The target is a dinitrogenase iron-molybdenum cofactor biosynthesis domain-containing protein from Desulfobacterales.

Target sequence: MIKRILIPISGDDVAPRFDLATEVLVILISRNNEIEEERTVVLPGASAEKLCHLILTENIHILICGAIEDEFYQFLKWKKVTIFDSVISSWQNAFDCYLNNTLSPGAILYPRIVENTPYQF

Starting nanobody, numbered sequentially along the chain: QVQLVESGGGLVQAGGSLRLSCAASGFTKSYYIMAWFRRAPGKEREFVAAIGSVGRKTYYTDSVKGRFTISRDHAKNTVSLQMNSLRPEDTAVYYCARVSGLTRDVPVEDVDYWGQGTRVTVSA

Structure prediction before any mutation:
């Protein structure tokens, strides 16, 4: 079965916000996780509703995205889309992790400043 | 500005080889799908070959399969077309293109940017 993957992007990154993305990658992979097709789609403007409609009309099975408002998350889950949300990464690294079965929602695949809250006495 | 510049065209005898190269500049991101198209005299532009940005998936039109090889060098931001066993019907202007989709037959409507073209003439 061909799997259809959509990734909202901003330059080289997974788009930080689903609702603000104006460009998406659509990638089709075979049962062997081999790429069959790739396509970029440029949206006329940012719209979470229009992006959800694109996801449905393209028969997307898997969404890899950044921050997504709960309304759209729940709608796409109800439509049986598998969602890896809150991903902070280049899109290529996120996609590679998905193919290797190591991607999780909330993945941060860039170095992050270690949060350190010193004690106040 | 986005710019695609082809090179490597010329005159060659049937059975010979040429290597076309396309230098890309002005791209603001590393993801892009590249293709070669050609236009024979009196004909419309037709798809020749495409190479994806993810992995190494390539597609070729049937008439060039086994003879032509598309490749890319991400570090140099170049795409090449190695053309072997050339035939007179391969005579055309060859265009490098950035395209919005990687499929078995990339339509001209999916071309975002065209190069200026390089002429290939294959004599009998």
């Amino acid at each position: 079965m061909i799997k259809r993957i959509l990734i909202p992007i901003s330059g080289d990154d997974v788009a930080p916000r689903f609702d603000l993305a104006t460009e998406v990658l659509v990638i089709l992979i075979s049962r062997n996780n081999e790429i069959e097709e790739e396509r970029t789609v440029v949206l006329p403007g940012a719209s979470a509703e229009k992006l959800c409609h694109l996801i449905l009309t393209e028969n997307i099975h898997i969404l890899i995205c950044g921050a997504i408002e709960d309304e759209f998350y729940q709608f796409l889950k109800w439509k049986k889309v598998t969602i890896f949300d809150s991903v902070i990464s280049s899109w290529q690294n996120a996609f590679d992790c998905y193919l290797n079965n190591t991607l999780s929602p909330g993945a941060i695949l860039y170095p992050r400043i270690v949060e350190n809250t010193p004690y106040q006495f | 500005q986005v710019q695609l510049v082809e090179s490597g065209g010329g005159l060659v005898q049937a059975g010979g080889s040429l290597r076309l190269s396309c230098a890309a500049s002005g791209f603001t991101k590393s993801y892009y799908i590249m293709a070669w198209f050609r236009r024979a005299p009196g004909k419309e532009r037709e798809f020749v070959a495409a190479i994806g940005s993810v992995g190494r998936k390539t597609y070729y039109t049937d008439s060039v399969k086994g003879r032509f090889t598309i490749s890319r060098d991400h570090a140099k931001n170049t795409v090449s077309l190695q053309m072997n066993s050339l035939r007179p019907e391969d005579t055309a202007v060859y265009y490098c293109a950035r395209v919005s989709g990687l499929t078995r037959d990339v339509p001209v409507e999916d071309v975002d940017y065209w190069g200026q073209g390089t002429r290939v003439t294959v004599s009998a």

All structures and outcomes here are computed predictions, not experimental measurements.

## Step 1: Tyr54 and Glu102

The starting nanobody, the first parent sequence, takes Val54 to Tyr in CDR2 and Leu102 to Glu in CDR3. It has no reliable pose, so the old contacts are unknown. The model says these swaps weaken the interface. The variant's placement is also uncertain, leaving no contacts to explain why.

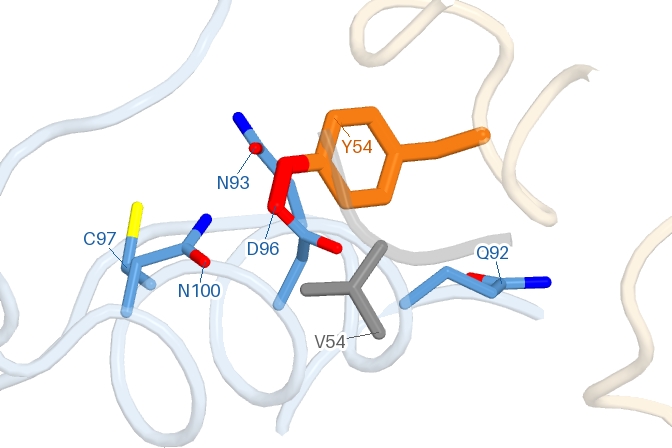
Val54 to Tyr, with the old binder overlaid on the new pose: old side chain gray, new one orange, and target residues including Gln92 and Asp96 blue. These views use one predicted model apiece and draw its polar contacts as dashes; some don't hold up in repeat predictions, and the text doesn't count them.

## Step 2: Arg54 and Arg102

The same binder positions, their contacts still unknown, take Val54 to Arg and Leu102 to Arg. Bearing both arginines, the binder is predicted to bind less strongly. Again no dependable pose emerges, and the parent sequence stays.

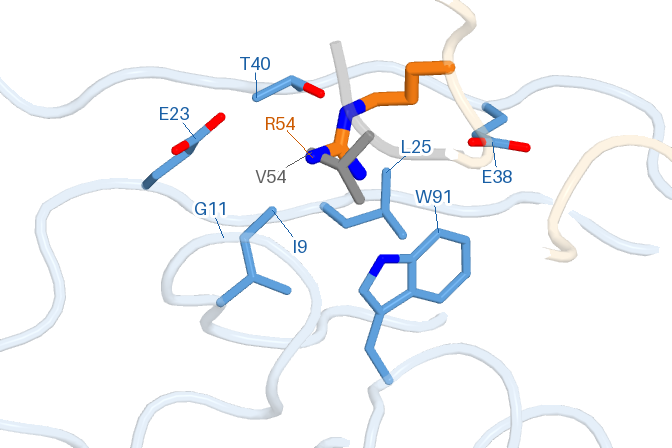
Val54 to Arg, with the old binder overlaid on the new pose, near target Glu23, Glu38 and Trp91.

## Step 3: Thr100 and Trp101

CDR3 takes Ser100 to Thr and Gly101 to Trp, at positions with no assignable contacts. Once both are in the sequence, predicted affinity is far higher, and this becomes the parent sequence.

Thr100 forms a backbone-to-backbone hydrogen bond with target Thr40. Trp101 hydrogen-bonds to target Glu37 and lies against Glu37 and Arg39. Adding a branched residue and replacing a flexible glycine may steady the loop along the target's strand, though neither swap is tested alone.

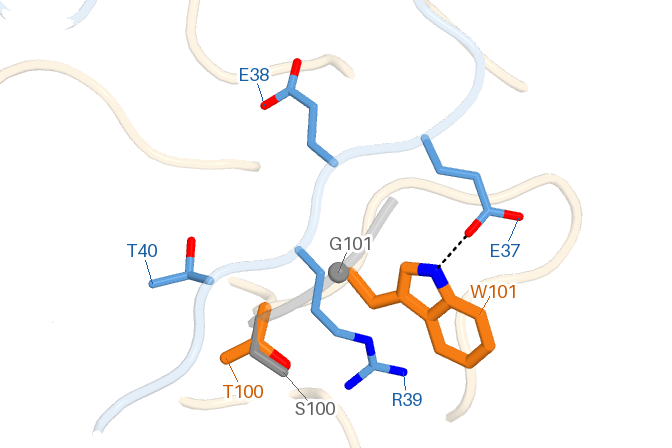
Ser100 to Thr and Gly101 to Trp beside target Glu37 through Thr40.

## Step 4: Ser29 and Tyr102

The binder takes Lys29 to Ser in CDR1 and Leu102 to Tyr. Lys29 touches target Gly11 and forms a salt bridge with Glu23, while Leu102 rests against target Glu38, their backbones hydrogen-bonded. Under these swaps, modelled binding is far worse. The binder loses its defined placement, and either change could be responsible.

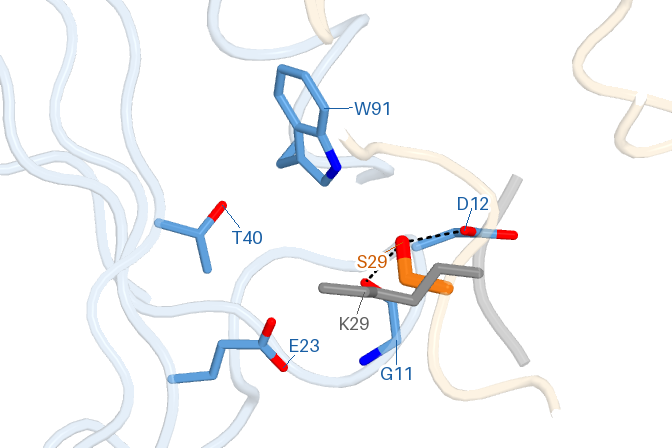
Lys29 to Ser near target Gly11, Asp12 and Glu23.

## Step 5: Trp53

Ser53 to Trp replaces a CDR2 residue that touches target Trp91 and hydrogen-bonds to Glu38 through both backbone and side chain. The model says this greatly weakens the interface. No reliable pose remains, plausibly because the indole cannot fit where the small hydroxyl sits.

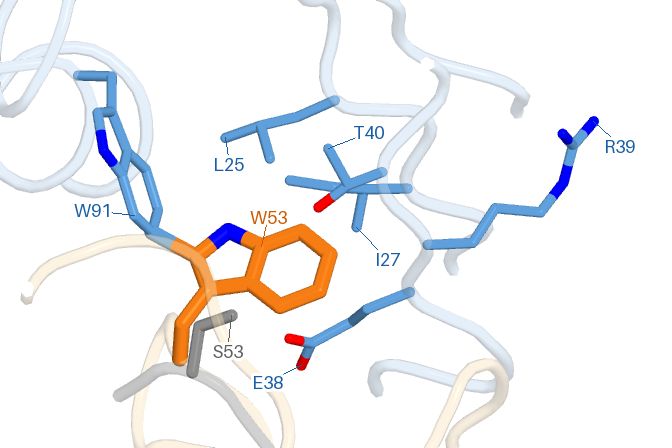
Ser53 to Trp near target Glu38 and Trp91.

## Step 6: Tyr102

Leu102 to Tyr now comes alone, changing the binder residue that lies along target Glu38. Bearing this swap, the binder is expected to bind far less strongly. The pose becomes uncertain even with Lys29 present, which suggests that the aromatic ring suits this site poorly.

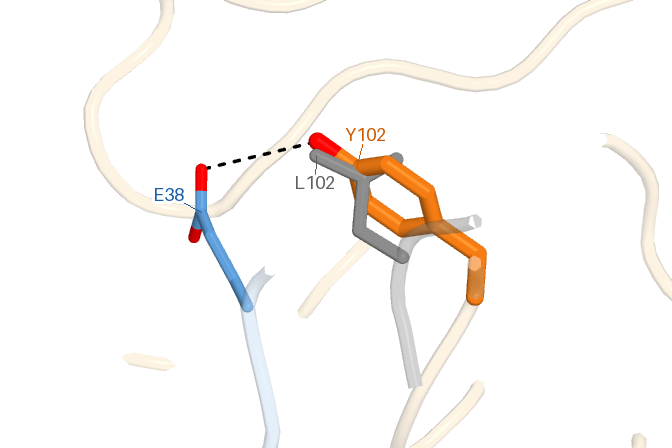
Leu102 to Tyr beside target Glu38.

## Step 7: Lys102

Leu102 to Lys puts a positive charge on the binder residue paired with target Glu38. Once lysine is in the sequence, computed affinity is far lower. The model cannot place the binder with confidence. Leucine's compact, nonpolar shape seems to matter more here than a charge opposite to the glutamate's.

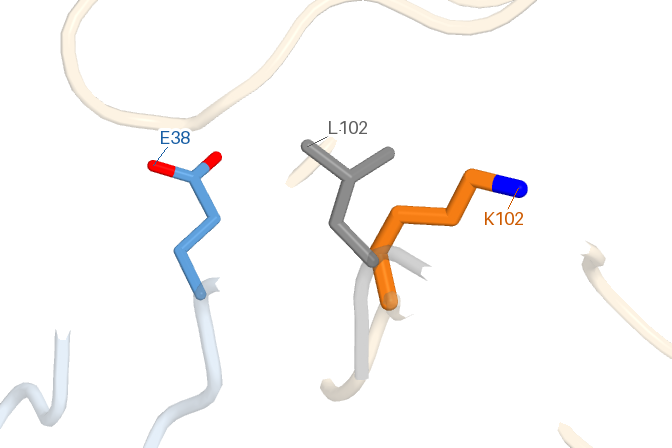
Leu102 to Lys beside target Glu38.

## Step 8: Phe31 and Ala59

The swaps are Tyr31 to Phe in CDR1 and Tyr59 to Ala in CDR2. Tyr31 sits against target Asp12, Trp91 and Gln92 and hydrogen-bonds to Gln92. Tyr59 hydrogen-bonds to the backbone of target Glu36. Under this pair, predicted binding is far worse.

Phe31 keeps the packing without the hydrogen bond, and Ala59 makes no lasting contact. Binder Lys57 gains packing against target Glu36, while Leu102 loses its packing against Glu38. Both missing hydrogen bonds may contribute, but the swaps' effects cannot be separated.

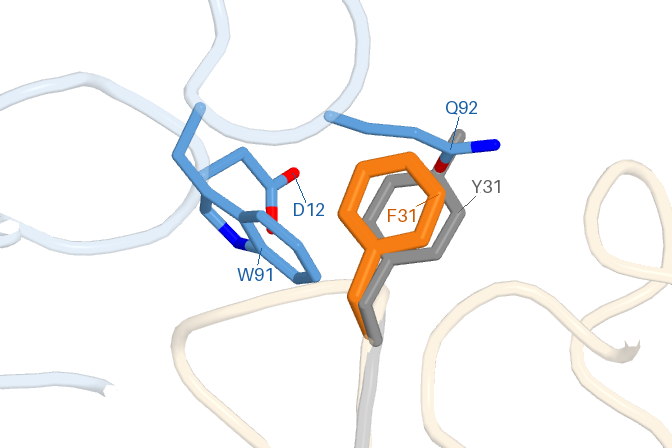
Tyr31 to Phe with target Asp12, Trp91 and Gln92.

## Step 9: Trp31

Tyr31 to Trp enlarges the binder ring that meets target Asp12, Trp91 and Gln92. The model says the swap weakens the interface.

Trp31 still touches target Asp12 and Trp91, reaches Ile9, Leu25 and Thr40, and hydrogen-bonds to the Gly11 backbone, but it leaves Gln92. The larger ring apparently sits differently, and its new contacts do not make up for tyrosine's fit.

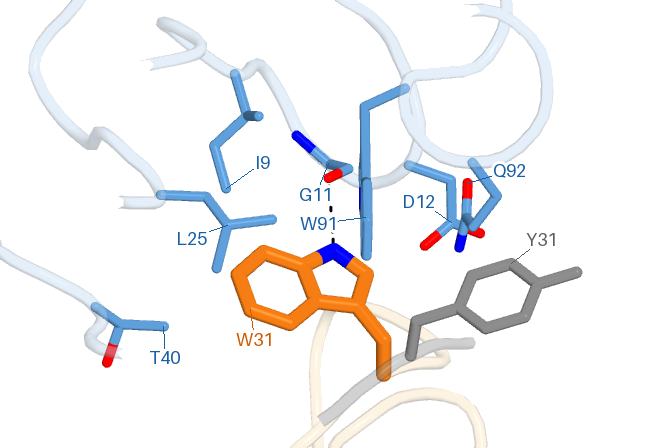
Tyr31 to Trp among target Ile9, Gly11, Asp12, Leu25, Thr40, Trp91 and Gln92.

## Step 10: Ile54

Val54 to Ile adds a carbon to the binder side chain resting on target Trp91 and Gln92. Bearing isoleucine, the binder is predicted to bind more strongly, and the swap joins the parent sequence.

Ile54 keeps both contacts and also reaches target Ile35 and Phe95, probably filling this hydrophobic patch more completely. Elsewhere, binder Tyr31 gains a backbone hydrogen bond to target Asp12, and Trp101 stops packing against Glu37.

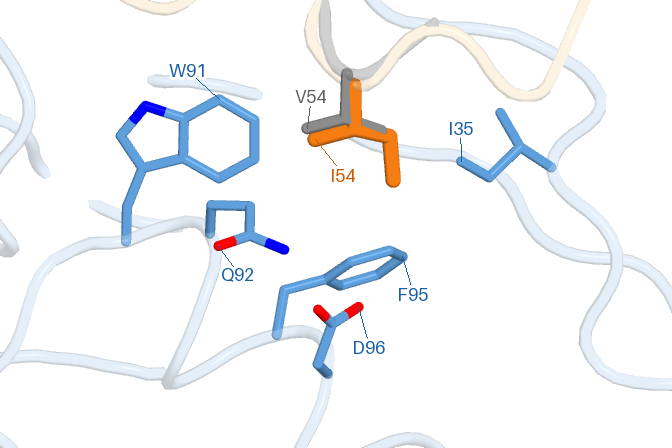
Val54 to Ile with target Ile35, Trp91, Gln92 and Phe95.

## Step 11: Arg31

Tyr31 to Arg replaces the binder residue that lies against target Asp12, Trp91 and Gln92, with a backbone hydrogen bond to Asp12. Once arginine is in place, expected affinity is far lower. No trustworthy pose remains. Despite the nearby aspartate, a flexible cation appears to be a poor substitute for the tyrosine ring.

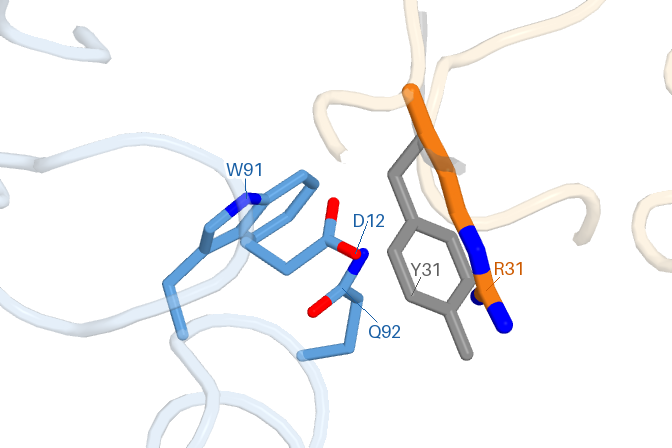
Tyr31 to Arg with target Asp12, Trp91 and Gln92.

## Step 12: Lys59

Tyr59 to Lys changes the binder side chain that hydrogen-bonds to the backbone of target Glu36. Under this swap, computed binding is far worse.

Lys59 bonds to the same backbone, while binder Thr103 loses its packing against target Glu37. These small changes hardly explain so large a drop, though the rigid ring may help support neighbouring loops.

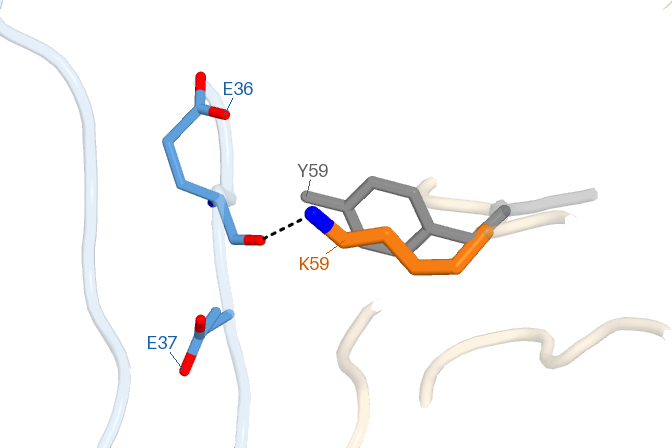
Tyr59 to Lys near target Glu36 and Glu37.

## Step 13: Val59 and Trp102

The binder takes Tyr59 to Val and Leu102 to Trp, at residues bonded to the backbones of target Glu36 and Glu38 respectively. The model says the pair sharply weakens the interface. The variant has no settled pose. Each position has already proved sensitive alone, so either swap could account for this.

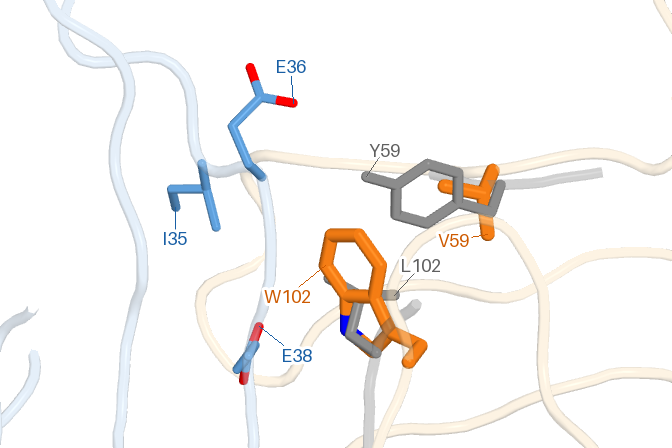
Leu102 to Trp and Tyr59 to Val with target Ile35, Glu36 and Glu38.

## Step 14: Tyr29 and Tyr103

The binder swaps are Lys29 to Tyr and Thr103 to Tyr. Lys29 meets target Gly11 and pairs with Glu23, while Thr103 touches and hydrogen-bonds to target Glu37. Bearing both tyrosines, the binder is predicted to bind far less strongly. Its placement becomes unreliable, perhaps through the lost salt bridge, the added bulk or both.

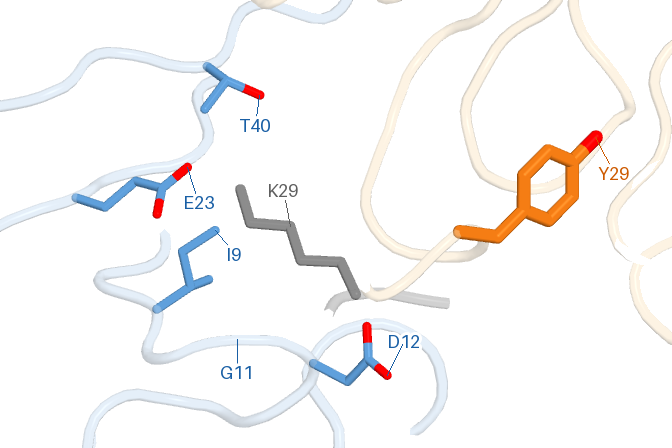
Lys29 to Tyr, with the variant overlaid on the earlier pose, near target Gly11, Asp12 and Glu23.

## Step 15: Gln101 and Ser107

CDR3 takes Trp101 to Gln and Pro107 to Ser. Trp101 hydrogen-bonds to target Glu37 and leans on Arg39, whereas Pro107 has no persistent target contact. Once both swaps are in, predicted affinity is higher, and they enter the parent sequence.

Gln101 keeps only the Arg39 packing, and Ser107 makes no regular contact. Binder Tyr31 and Thr103 lose their hydrogen bonds to target Asp12 and Glu37 respectively. The contacts do not explain the gain, and neither swap can be credited alone.

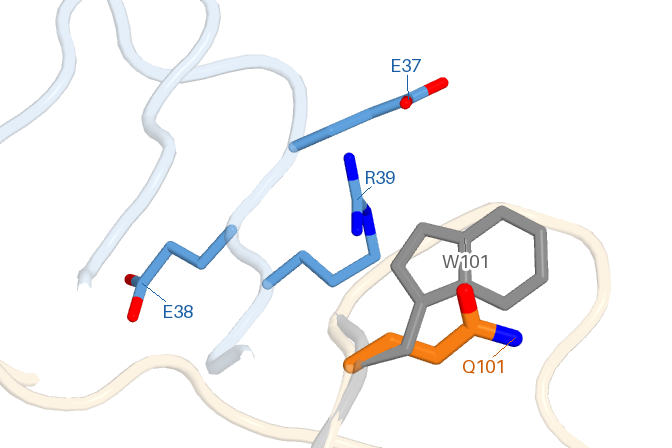
Trp101 to Gln beside target Glu37, Glu38 and Arg39.

## Step 16: Asn103

Thr103 to Asn alters a binder residue resting against target Glu37. Under this swap, modelled binding is essentially unaffected, and the parent sequence keeps threonine. Asn103 makes the same contact, suggesting that either small polar side chain serves.

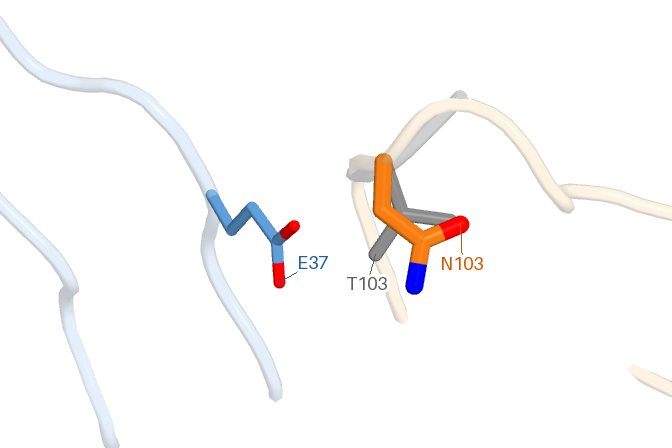
Thr103 to Asn beside target Glu37.

## Step 17: His102

Leu102 to His replaces the binder residue that packs against target Glu38 and pairs with its backbone. The model says this greatly weakens the interface. As with tyrosine and lysine, no dependable pose remains, consistent with a preference for leucine's branched, nonpolar shape.

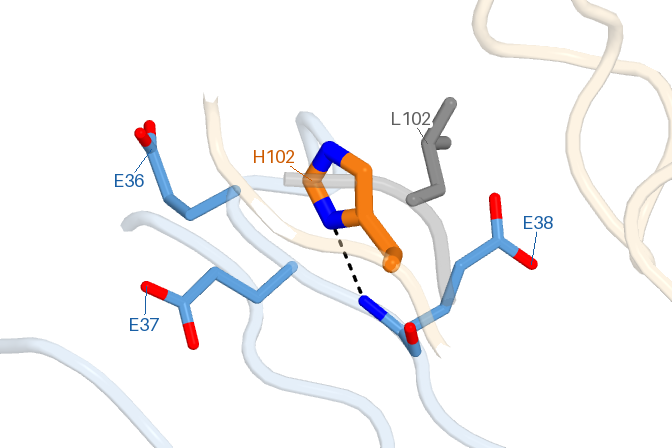
Leu102 to His near target Glu36, Glu37 and Glu38.

## What the target favors

The best design is the one from step 15, predicted to bind far better than the start and with a confidently modelled interface. Its net changes are Val54 to Ile, Ser100 to Thr, Gly101 to Gln and Pro107 to Ser.

Final sequence: QVQLVESGGGLVQAGGSLRLSCAASGFTKSYYIMAWFRRAPGKEREFVAAIGSIGRKTYYTDSVKGRFTISRDHAKNTVSLQMNSLRPEDTAVYYCARVTQLTRDVSVEDVDYWGQGTRVTVSA

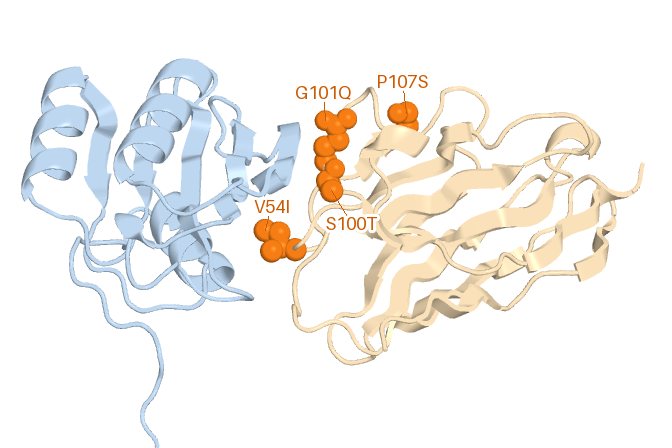
The whole final complex, with the target pale blue, the binder pale orange and side chains that differ from the start as orange spheres.

The predictions favor a CDR3 that runs along the target strand from Glu37 to Thr40, held by backbone hydrogen bonds from binder Thr100 and Leu102. Leucine is preferred over everything tried at 102, while 103 accepts threonine or asparagine. At 101, both tryptophan and glutamine reach target Arg39, with glutamine favored when accompanied by Ser107.

Around target Trp91, the model favors tyrosine at binder position 31, a small serine at 53 that bonds to target Glu38, and isoleucine at 54 to reach target Ile35 and Phe95. Tyrosine is also preferred at 59. Binder Lys29, Arg56 and Lys57 form salt bridges with target Glu23, Asp96 and Glu36 respectively, and binder Ser30 and Ile33 meet target Asp12 and Glu38, though none of these five is tested alone.

The predictions argue against rings or charges at binder position 102, tryptophan at 53, tryptophan or arginine at 31, and replacing Tyr59. Although the site is acidic, trading Tyr31, Tyr59 or Leu102 for a positive residue lowers predicted binding sharply.